# Mutations in an antibody Fv modeled against a Vibrio ProQ/FINO family protein

The target is a ProQ/FINO family protein from Vibrio, possibly a single domain of it.

Target sequence: MSKTMKNKVTNVSNSEKSDGKYLLKEQDVITNSKRERIKAAVQTLRSLFTKLPLEVGTGKEVREILRSHGHSHRDSSNAIYRFTSSKAYLLAIINGTVRYNPDGTPGSKITKQHRNEALLRLKKLRTKTGSKNSSK

Starting Fv, numbered sequentially along each chain: VH: QVQLQQSGAELMNPGASVKISCKSTGYNFLVYMIEWVKQRPGHGLEWMGEILPHNGKTNHNEKFKGKAIFTADASSNTAYMELSSLTSEDSAVYYCARNLYGYRSGFGYWGQGTLVTVSA VL: DVLMTQTPLSLPVSLGDQASISCRSSQTLLDSDGNNYLEWYLQKPGQSPKLLIYKASNRFSGVPDRVSGSGSGTDFTLKISRVEAEDLGVYYCFQTYSKPYTFGGGTKLEIK

Structure prediction before any mutation:
């Protein structure tokens, strides 16, 4: 079963059965479509970039790669931010030794400063998502 | 270091088909577009189309739709172009090239070319 | 299709001369993102084309400073400030503004 995404679920915009509700549904569909586009771009990043973390200063190149894979400039920028801010990415910085260029070749060493920054960011994510027992 | 290695020269009969390979080394094959370019003697360079190895998506110059089929094999890091129903107009050197950043960014790396000769 | 017209077809020079090659497109190559999607390639006899310039003015890695690209819209120029033997060959402009991507006809840079 393939779900053909009816981008024109805005077809619901042709009905005036519930003015406020209908507009909210249309807005919700548009919001979900954007969310699904960005999620798809993040999935592209995960499938392409298995050697992590990526080299510093390569964001522009990674965005162009995402554009070649059919993602918009804005969705690509959003996806890169989400991807590099994820728990998995931060852990790759904390536990890794080198960064990788987008082409898969090894780059610079991960500095102690960048590792410490990633640790702090990971702690903020855990605090923001609610208290977990941090007894290890 | 990035390298694109193409298969060797081919001498073909009219009406036959030929498949040219382009093996990539030194980089993540899935990430970058592979471009195909034709060069006939005296006719300069002609863009034939491209393939994205990650998902197999292709874009063709309309002139070569039905003539050329692009495929990619991630397990061997190899892109292929198959030319069908060969005529003398298909006698050319064929290049594969890698896009720099995957999107309208220059063909930074080229294969050595594959000469296809279609005899009468 | 975007037509790419190069002039001259042949450019005889002496070593040390400045060389200038023109490329004109039948429509603008300047996109809404502010980039001109115009590239320059050099092909020496028996060799594959080599990227020199992308997005009109950016030198690819390893291209010497004496080679530069300029222009915008429909008119583009490749300049070589002091021609050396390694600069000889056929120069092609190429547009990636719209598909199908198209090459210019080439300009042969050769010794007088």
């Amino acid at each position: 079963m393939s779900k053909t995404m009816k981008n024109k679920v805005t077809n619901v915009s042709n009905s005036e059965k519930s003015d406020g509700k209908y507009l909210l549904k249309e807005q919700d569909v548009i919001t979900n479509s954007k969310r699904e586009r960005i999620k798809a771009a993040v999935q592209t990043l995960r499938s392409l970039f298995t050697k992590l973390p990526l080299e510093v200063g390569t964001g522009k190149e990674v965005r162009e790669i995402l554009r070649s894979h059919g993602h918009s400039h804005r969705d690509s920028s959003n996806a890169i931010y989400r991807f590099t801010s994820s728990k998995a990415y931060l852990l790759a910085i904390i536990n890794g030794t080198v960064r990788y260029n987008p082409d898969g070749t090894p780059g610079s060493k991960i500095t102690k400063q960048h590792r410490n920054e990633a640790l702090l960011r990971l702690k903020k994510l855990r605090t923001k998502t609610g208290s977990k027992n941090s007894s290890k | 270091q990035v390298q694109l290695q193409q298969s060797g020269a081919e001498l073909m009969n009219p009406g036959a088909s030929v498949k040219i390979s382009c093996k990539s080394t030194g980089y993540n094959f899935l990430v970058y577009m592979i471009e195909w370019v034709k060069q006939r003697p005296g006719h300069g360079l002609e863009w034939m189309g491209e393939i994205l190895p990650h998902n197999g998506k292709t874009n063709h110059n309309e002139k070569f739709k039905g003539k050329a089929i692009f495929t990619a094999d991630a397990s061997s890091n190899t892109a292929y172009m198959e030319l069908s129903s060969l005529t003398s107009e298909d006698s050319a050197v064929y290049y594969c090239a890698r896009n720099l950043y995957g999107y309208r960014s220059g063909f930074g790396y080229w294969g050595q070319g594959t000469l296809v000769t279609v005899s009468a | 299709d975007v037509l790419m017209t190069q002039t001259p077809l042949s450019l005889p020079v002496s070593l040390g001369d400045q060389a200038s090659i023109s490329c004109r497109s039948s429509q603008t190559l300047l996109d809404s993102d502010g980039n001109n999607y115009l590239e320059w390639y050099l092909q020496k006899p028996g060799q594959s084309p080599k990227l020199l310039i992308y997005k009109a003015s950016n030198r690819f890695s390893g291209v010497p400073d004496r080679v530069s690209g300029s222009g915008s819209g429909t008119d583009f120029t490749l300049k070589i400030s002091r021609v050396e033997a390694e600069d000889l060959g056929v120069y092609y402009c190429f547009q990636t503004y719209s598909k199908p991507y198209t090459f210019g006809g080439g300009t042969k840079l050769e010794i007088k």

All structures described here are computed models, and every binding outcome is a prediction drawn from them rather than a measurement.

## 1. VH N28D

The first candidate carries VH N28D in CDR-H1. The asparagine hydrogen-bonds to the backbone of target L48, and its main chain pairs with that of target D103. The mutation is predicted to be strongly deleterious, so the starting design remains the running best. The complex cannot be modeled reliably. Aspartate lacks the amide hydrogen-bond donor and would bring negative charge near target D103, either of which could explain the loss.

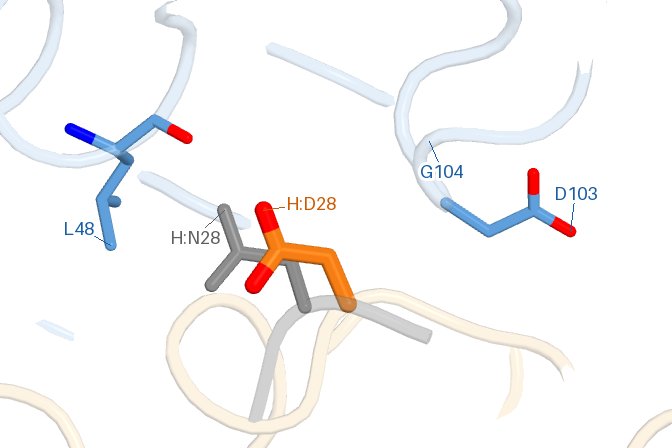
VH N28D with target L48, D103 and G104; in all close-ups the old side chain is gray, the new one orange and target residues blue. Dashes in these pictures mark polar contacts in a single prediction; the text counts only contacts that most of the models share.

## 2. VH Y32R

VH Y32R replaces a CDR-H1 tyrosine that lies against target I65 and D103 and hydrogen-bonds to E61 and the D103 backbone. Predicted affinity decreases sharply, and the mutation is dropped. No dependable binding geometry emerges. Although the neighboring acids might seem to suit arginine, a flexible, charged chain is probably a poor substitute for the flat aromatic ring.

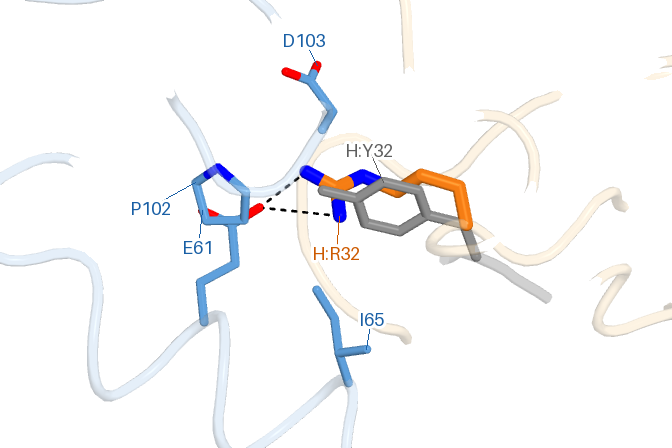
VH Y32R with target E61, I65, P102 and D103.

## 3. VL D33S

VL D33S removes a CDR-L1 carboxylate that only grazes target R67. The change is predicted to be neutral and is not adopted. The serine makes no persistent target contact, and VH V31 loses its contact with target F49. Neither this peripheral aspartate nor the F49 contact appears to contribute much.

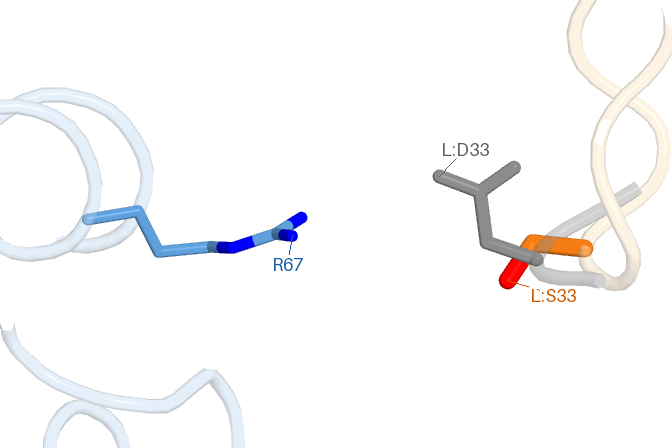
VL D33S with target R67.

## 4. VH L30A

VH L30A shortens a CDR-H1 leucine in marginal contact with target L48 and H69. This candidate comes out behind in the prediction and is set aside. Its placement on the target is uncertain. The leucine's light contacts do not readily explain the result, though its nonpolar bulk may shield the interface edge or support the loop.

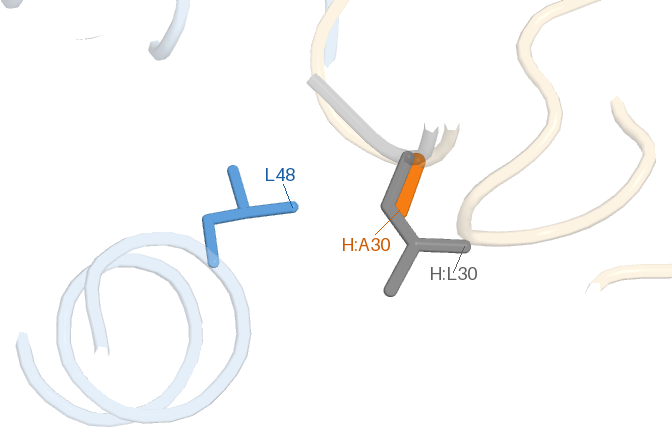
VH L30A with target L48.

## 5. VH R98S

At the base of CDR-H3, VH R98S replaces an arginine that just reaches target D103. The calculation strongly disfavors it, leaving the running best unchanged. The model gives no trustworthy arrangement of the complex. Arginine here often braces the heavy-chain loops, and its charge may also complement target D103, so its role could well exceed its slight direct contact.

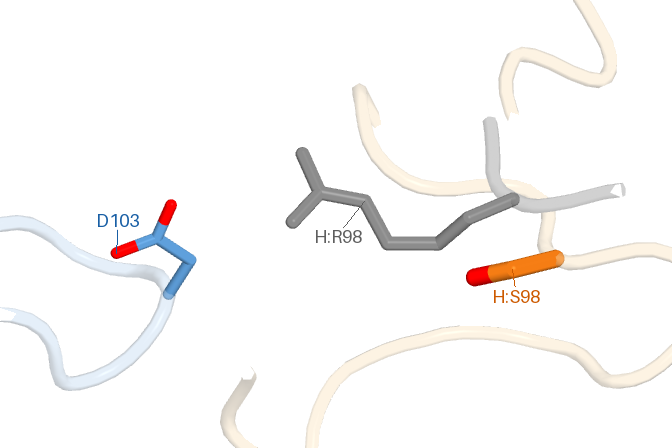
VH R98S with target D103.

## 6. VH Y101R

VH Y101R alters a CDR-H3 tyrosine that rests against target E61 and shares a backbone hydrogen bond with target I65. Predicted affinity increases, and the candidate becomes the running best. The arginine keeps the contact with E61 and adds a salt bridge to it, although the backbone bond is no longer seen. VL K55 also gains a salt bridge, with target E64. Charge complementarity with this acidic stretch of helix is the likely reason for the gain.

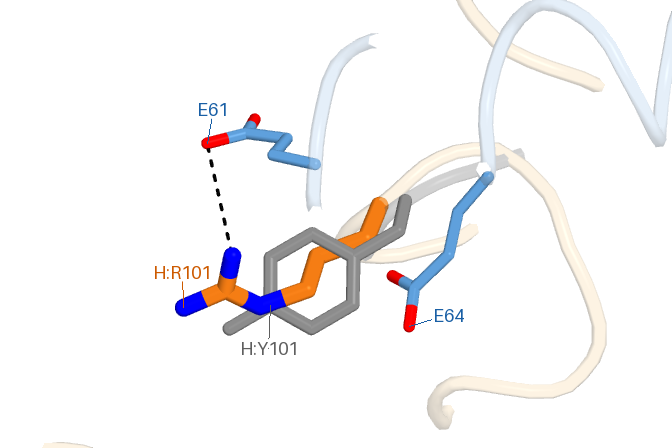
VH Y101R with target E61 and E64.

## 7. VH V31E

With VH R101 in place, VH V31E changes a CDR-H1 valine seated against target L48 and I65. The mutation is expected to reduce affinity greatly and is rejected. The calculation does not settle on a credible pose. Burying a carboxylate against these aliphatic side chains would cost hydration with little in return.

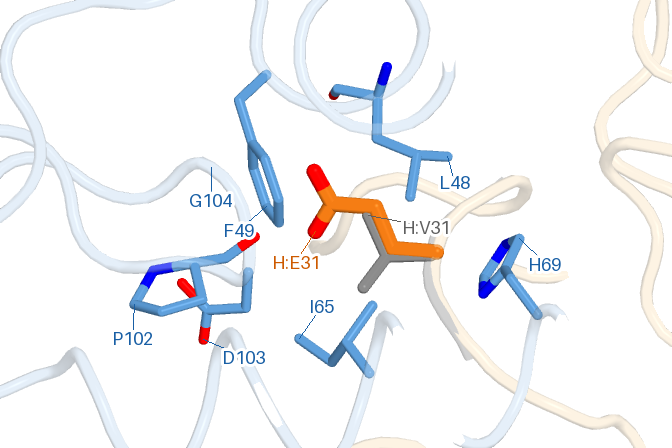
VH V31E, laid onto the earlier design's pose, with target L48, F49, I65, H69, P102, D103 and G104.

## 8. VH L52N and G102S

This candidate combines VH L52N in CDR-H2 with VH G102S in CDR-H3. The leucine lies against target H69, and the glycine backbone hydrogen-bonds to target S68. The pair is favored by the calculation, and both mutations enter the running best.

VH N52 now hydrogen-bonds to target H69, while VH S102 lacks the bond to S68 and only brushes E64. VH Y32 loses its interactions with target E61 and I65, and VH Y103 its contact with R67. The new bond to the histidine is a plausible source of the gain, but this comparison cannot separate the two mutations.

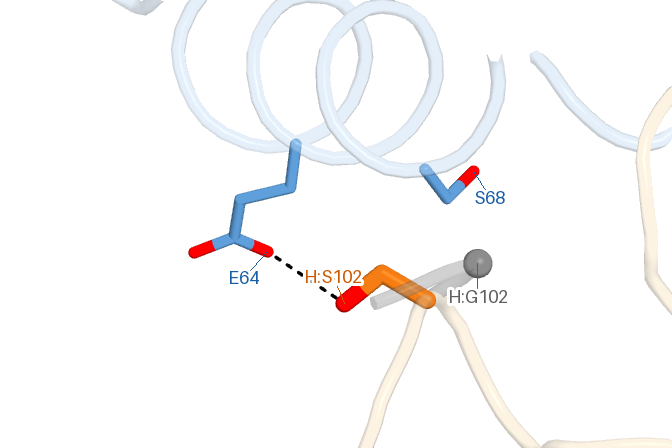
VH G102S with target E64 and S68.

## 9. VH L30E

VH L30E puts an acid in place of the leucine, which now sits lightly against target S47, L48 and H69. The mutation is predicted to be deleterious and is not kept. The glutamate's backbone hydrogen-bonds to target H69, and VH Y32 regains its bond to the target D103 backbone, but these additions do not compensate. Together with the alanine result, this suggests a preference for a sizable nonpolar side chain.

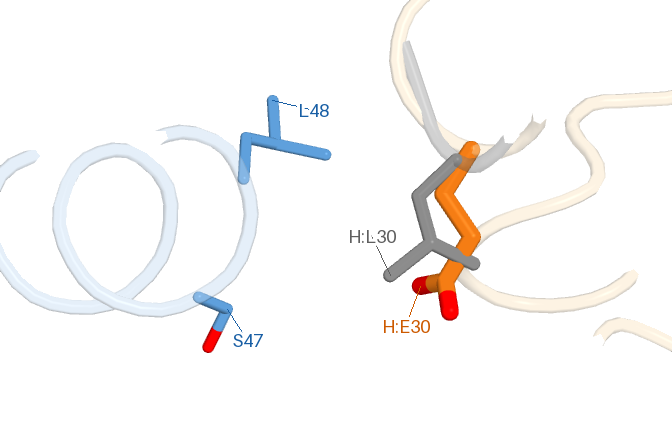
VH L30E with target S47 and L48.

## 10. VH N52L

VH N52L restores the original leucine while retaining VH S102, replacing the asparagine that hydrogen-bonds to target H69. Predicted affinity decreases, so the asparagine stays. Leucine still contacts H69 but cannot hydrogen-bond through its side chain, and VH N28 picks up a contact with target D103. This reversion isolates VH position 52 and suggests that a polar partner suits the imidazole better than nonpolar contact alone.

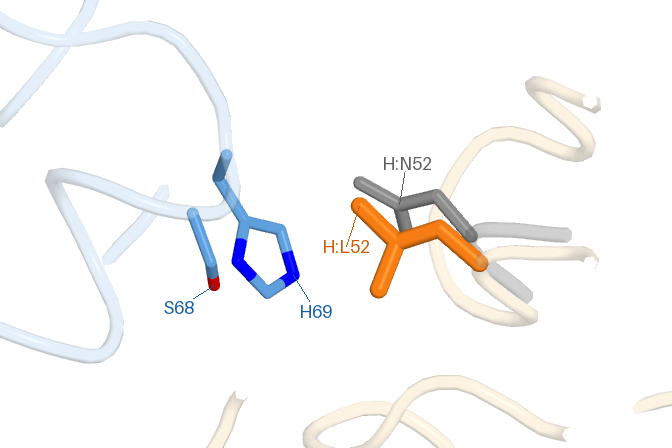
VH N52L with target S68 and H69.

## 11. VH Y32N

VH Y32N exchanges the tyrosine, which in the running best lies against target D103, for a small amide. The candidate comes out far behind in the prediction and is discarded. The asparagine has no lasting target contact. VH Y27, N28 and V31 gain contacts with target D103, while VH R101 loses its contact with target E61. As with arginine at this position, the missing ring seems to matter, perhaps because it fills the space between the target's helix and loop.

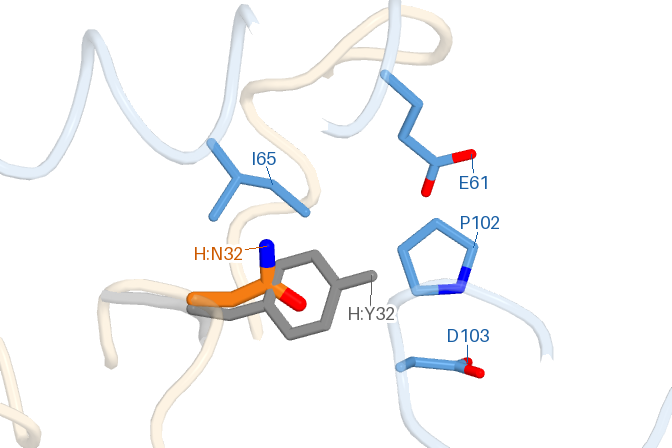
VH Y32N with target E61, I65, P102 and D103.

## 12. VH V31T

VH V31T swaps a methyl group for a hydroxyl. The valine contacts target L48 and I65, and its backbone hydrogen-bonds to H69. The calculation heavily disfavors the mutation, and valine is retained.

Threonine contacts target F49 and I65 but loses the L48 contact and the H69 bond. VH Y27 gains a contact with target D103, and VH Y32 regains its I65 contact and its bond to the D103 backbone. Since threonine is nearly the same shape as valine, polarity in a hydrophobic site is the likely problem, consistent with the glutamate result.

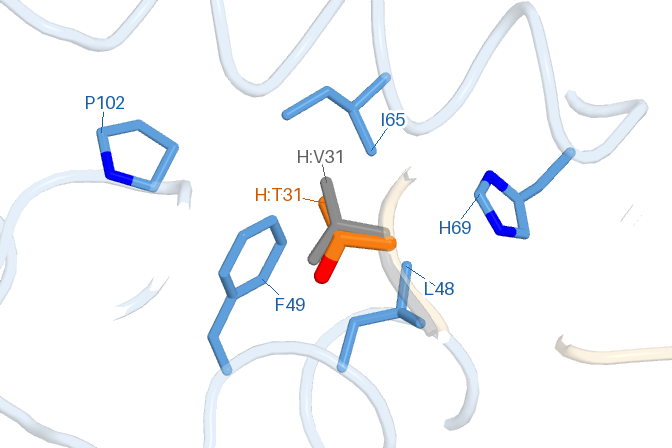
VH V31T with target L48, F49, I65, H69 and P102.

## 13. VH M33K and N52L

VH M33K in CDR-H1 is paired with VH N52L. The methionine makes glancing contact with target S68, and the asparagine hydrogen-bonds to target H69. The combination is expected to reduce affinity, and neither mutation is carried forward. Lysine lies more fully against S68, while leucine again contacts H69 without the hydrogen bond. VH N52L alone is also disfavored and could account for the decline, so the lysine's own effect is unresolved.

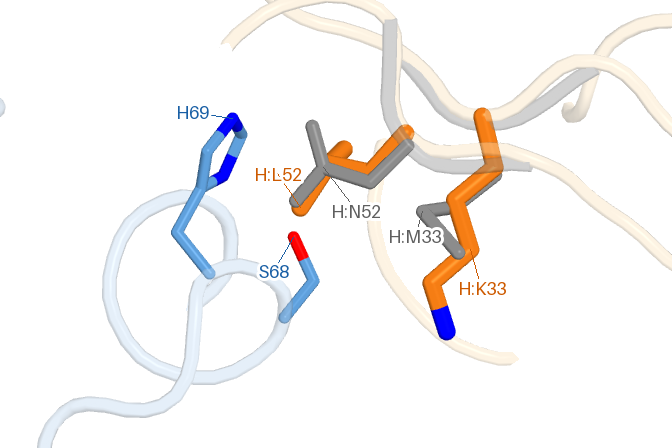
VH N52L and M33K with target S68 and H69.

## 14. VH N28Y and V31W

VH N28Y and V31W introduce large aromatics into CDR-H1. The asparagine bonds to the backbones of target L48 and D103, while the valine contacts target L48 and I65 and bonds through its backbone to H69. Predicted affinity decreases steeply, and the running best stands. No reliable model of the bound state results. Loss of the amide, crowding by the indole, or both may be responsible.

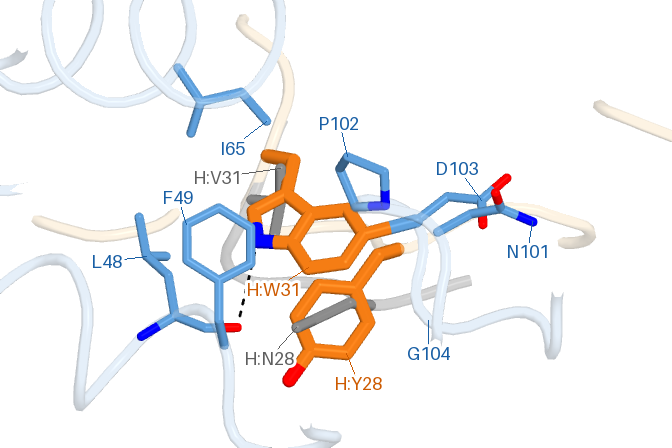
VH V31W and N28Y with target L48, F49, I65, N101, P102, D103 and G104.

## 15. VH S102G

VH S102G returns this CDR-H3 position to glycine, removing a serine that only skims target E64. The reversion is predicted to be beneficial and gives a new running best.

Glycine itself makes only faint contact with target I65, but VH Y32 recovers its I65 contact and VH M33 settles against target S68 and H69. Removing the side chain may let the loops sit closer to the helix. The result also implies that VH L52N supplied the gain in candidate 8, despite the accompanying serine.

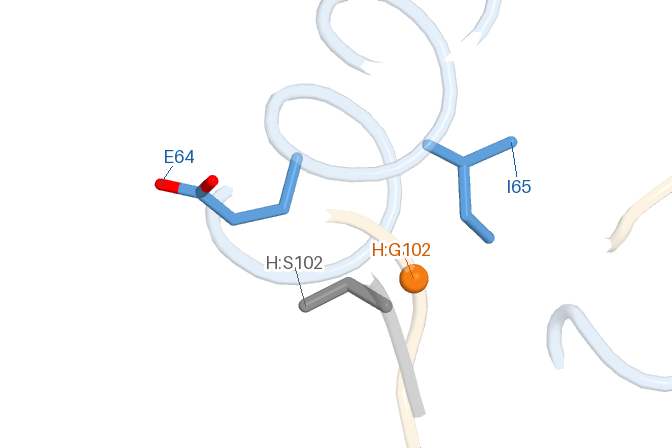
VH S102G with target E64 and I65.

## 16. VH G102F and Y103K

VH G102F and Y103K change adjacent CDR-H3 residues. The glycine lightly meets target I65, and the tyrosine lies across target E64, R67 and S68. The pair is predicted to be highly deleterious and is not adopted. The binding mode is poorly defined. Phenylalanine may not fit where even serine is disfavored, and lysine would replace a broad ring with positive charge near target R67, but their contributions cannot be separated.

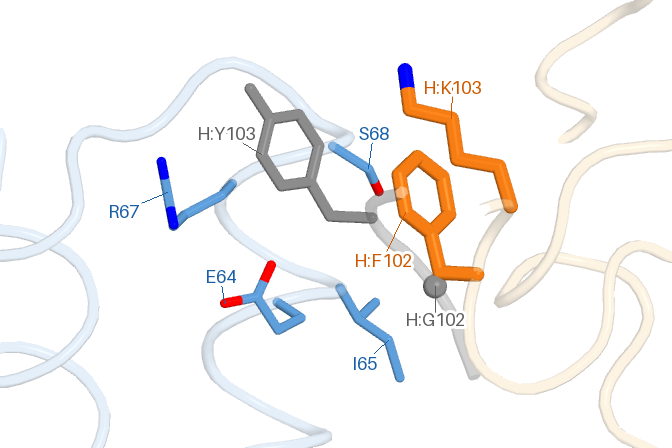
VH G102F and Y103K with target E64, I65, R67 and S68.

## Final design and interface preferences

The overall best is candidate 15, which differs from the start by VH L52N and Y101R. It comes out far ahead of the starting design in the prediction, and its interface is modeled with confidence.

Final sequence: VH: QVQLQQSGAELMNPGASVKISCKSTGYNFLVYMIEWVKQRPGHGLEWMGEINPHNGKTNHNEKFKGKAIFTADASSNTAYMELSSLTSEDSAVYYCARNLRGYRSGFGYWGQGTLVTVSA VL: DVLMTQTPLSLPVSLGDQASISCRSSQTLLDSDGNNYLEWYLQKPGQSPKLLIYKASNRFSGVPDRVSGSGSGTDFTLKISRVEAEDLGVYYCFQTYSKPYTFGGGTKLEIK

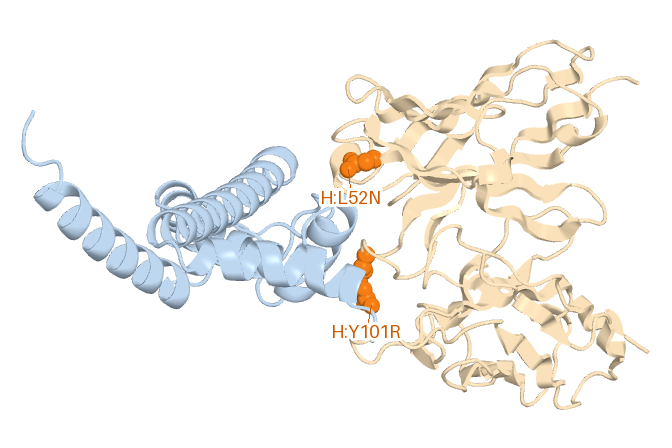
The whole final complex, with the target pale blue, the binder pale orange and side chains that differ from the start as orange spheres.

The heavy chain carries the modeled interface, covering the target's helical surface at S47, L48 and E61 to H69, along with the loop at D103. The predictions favor asparagine at VH 52 to hydrogen-bond with target H69, and arginine at VH 101 beside target E61, although the final model shows that contact without the earlier salt bridge. In CDR-H1 they favor a neutral amide at VH 28 for the target L48 backbone, a small nonpolar residue at VH 31 against target I65, and an aromatic ring at VH 32 against target I65 and D103. VH L30, R98 and G102 are also preferred despite their sparse direct contacts.

VH M33, H54 and Y103 add contacts along the helices but are not varied individually. VH R104 remains near the like-charged target R67, with untested consequences. The predictions argue against acids at VH 28, 30 and 31, even a hydroxyl at VH 31, trimming VH L30 or R98, removing the ring at VH 32, and adding a side chain at VH 102.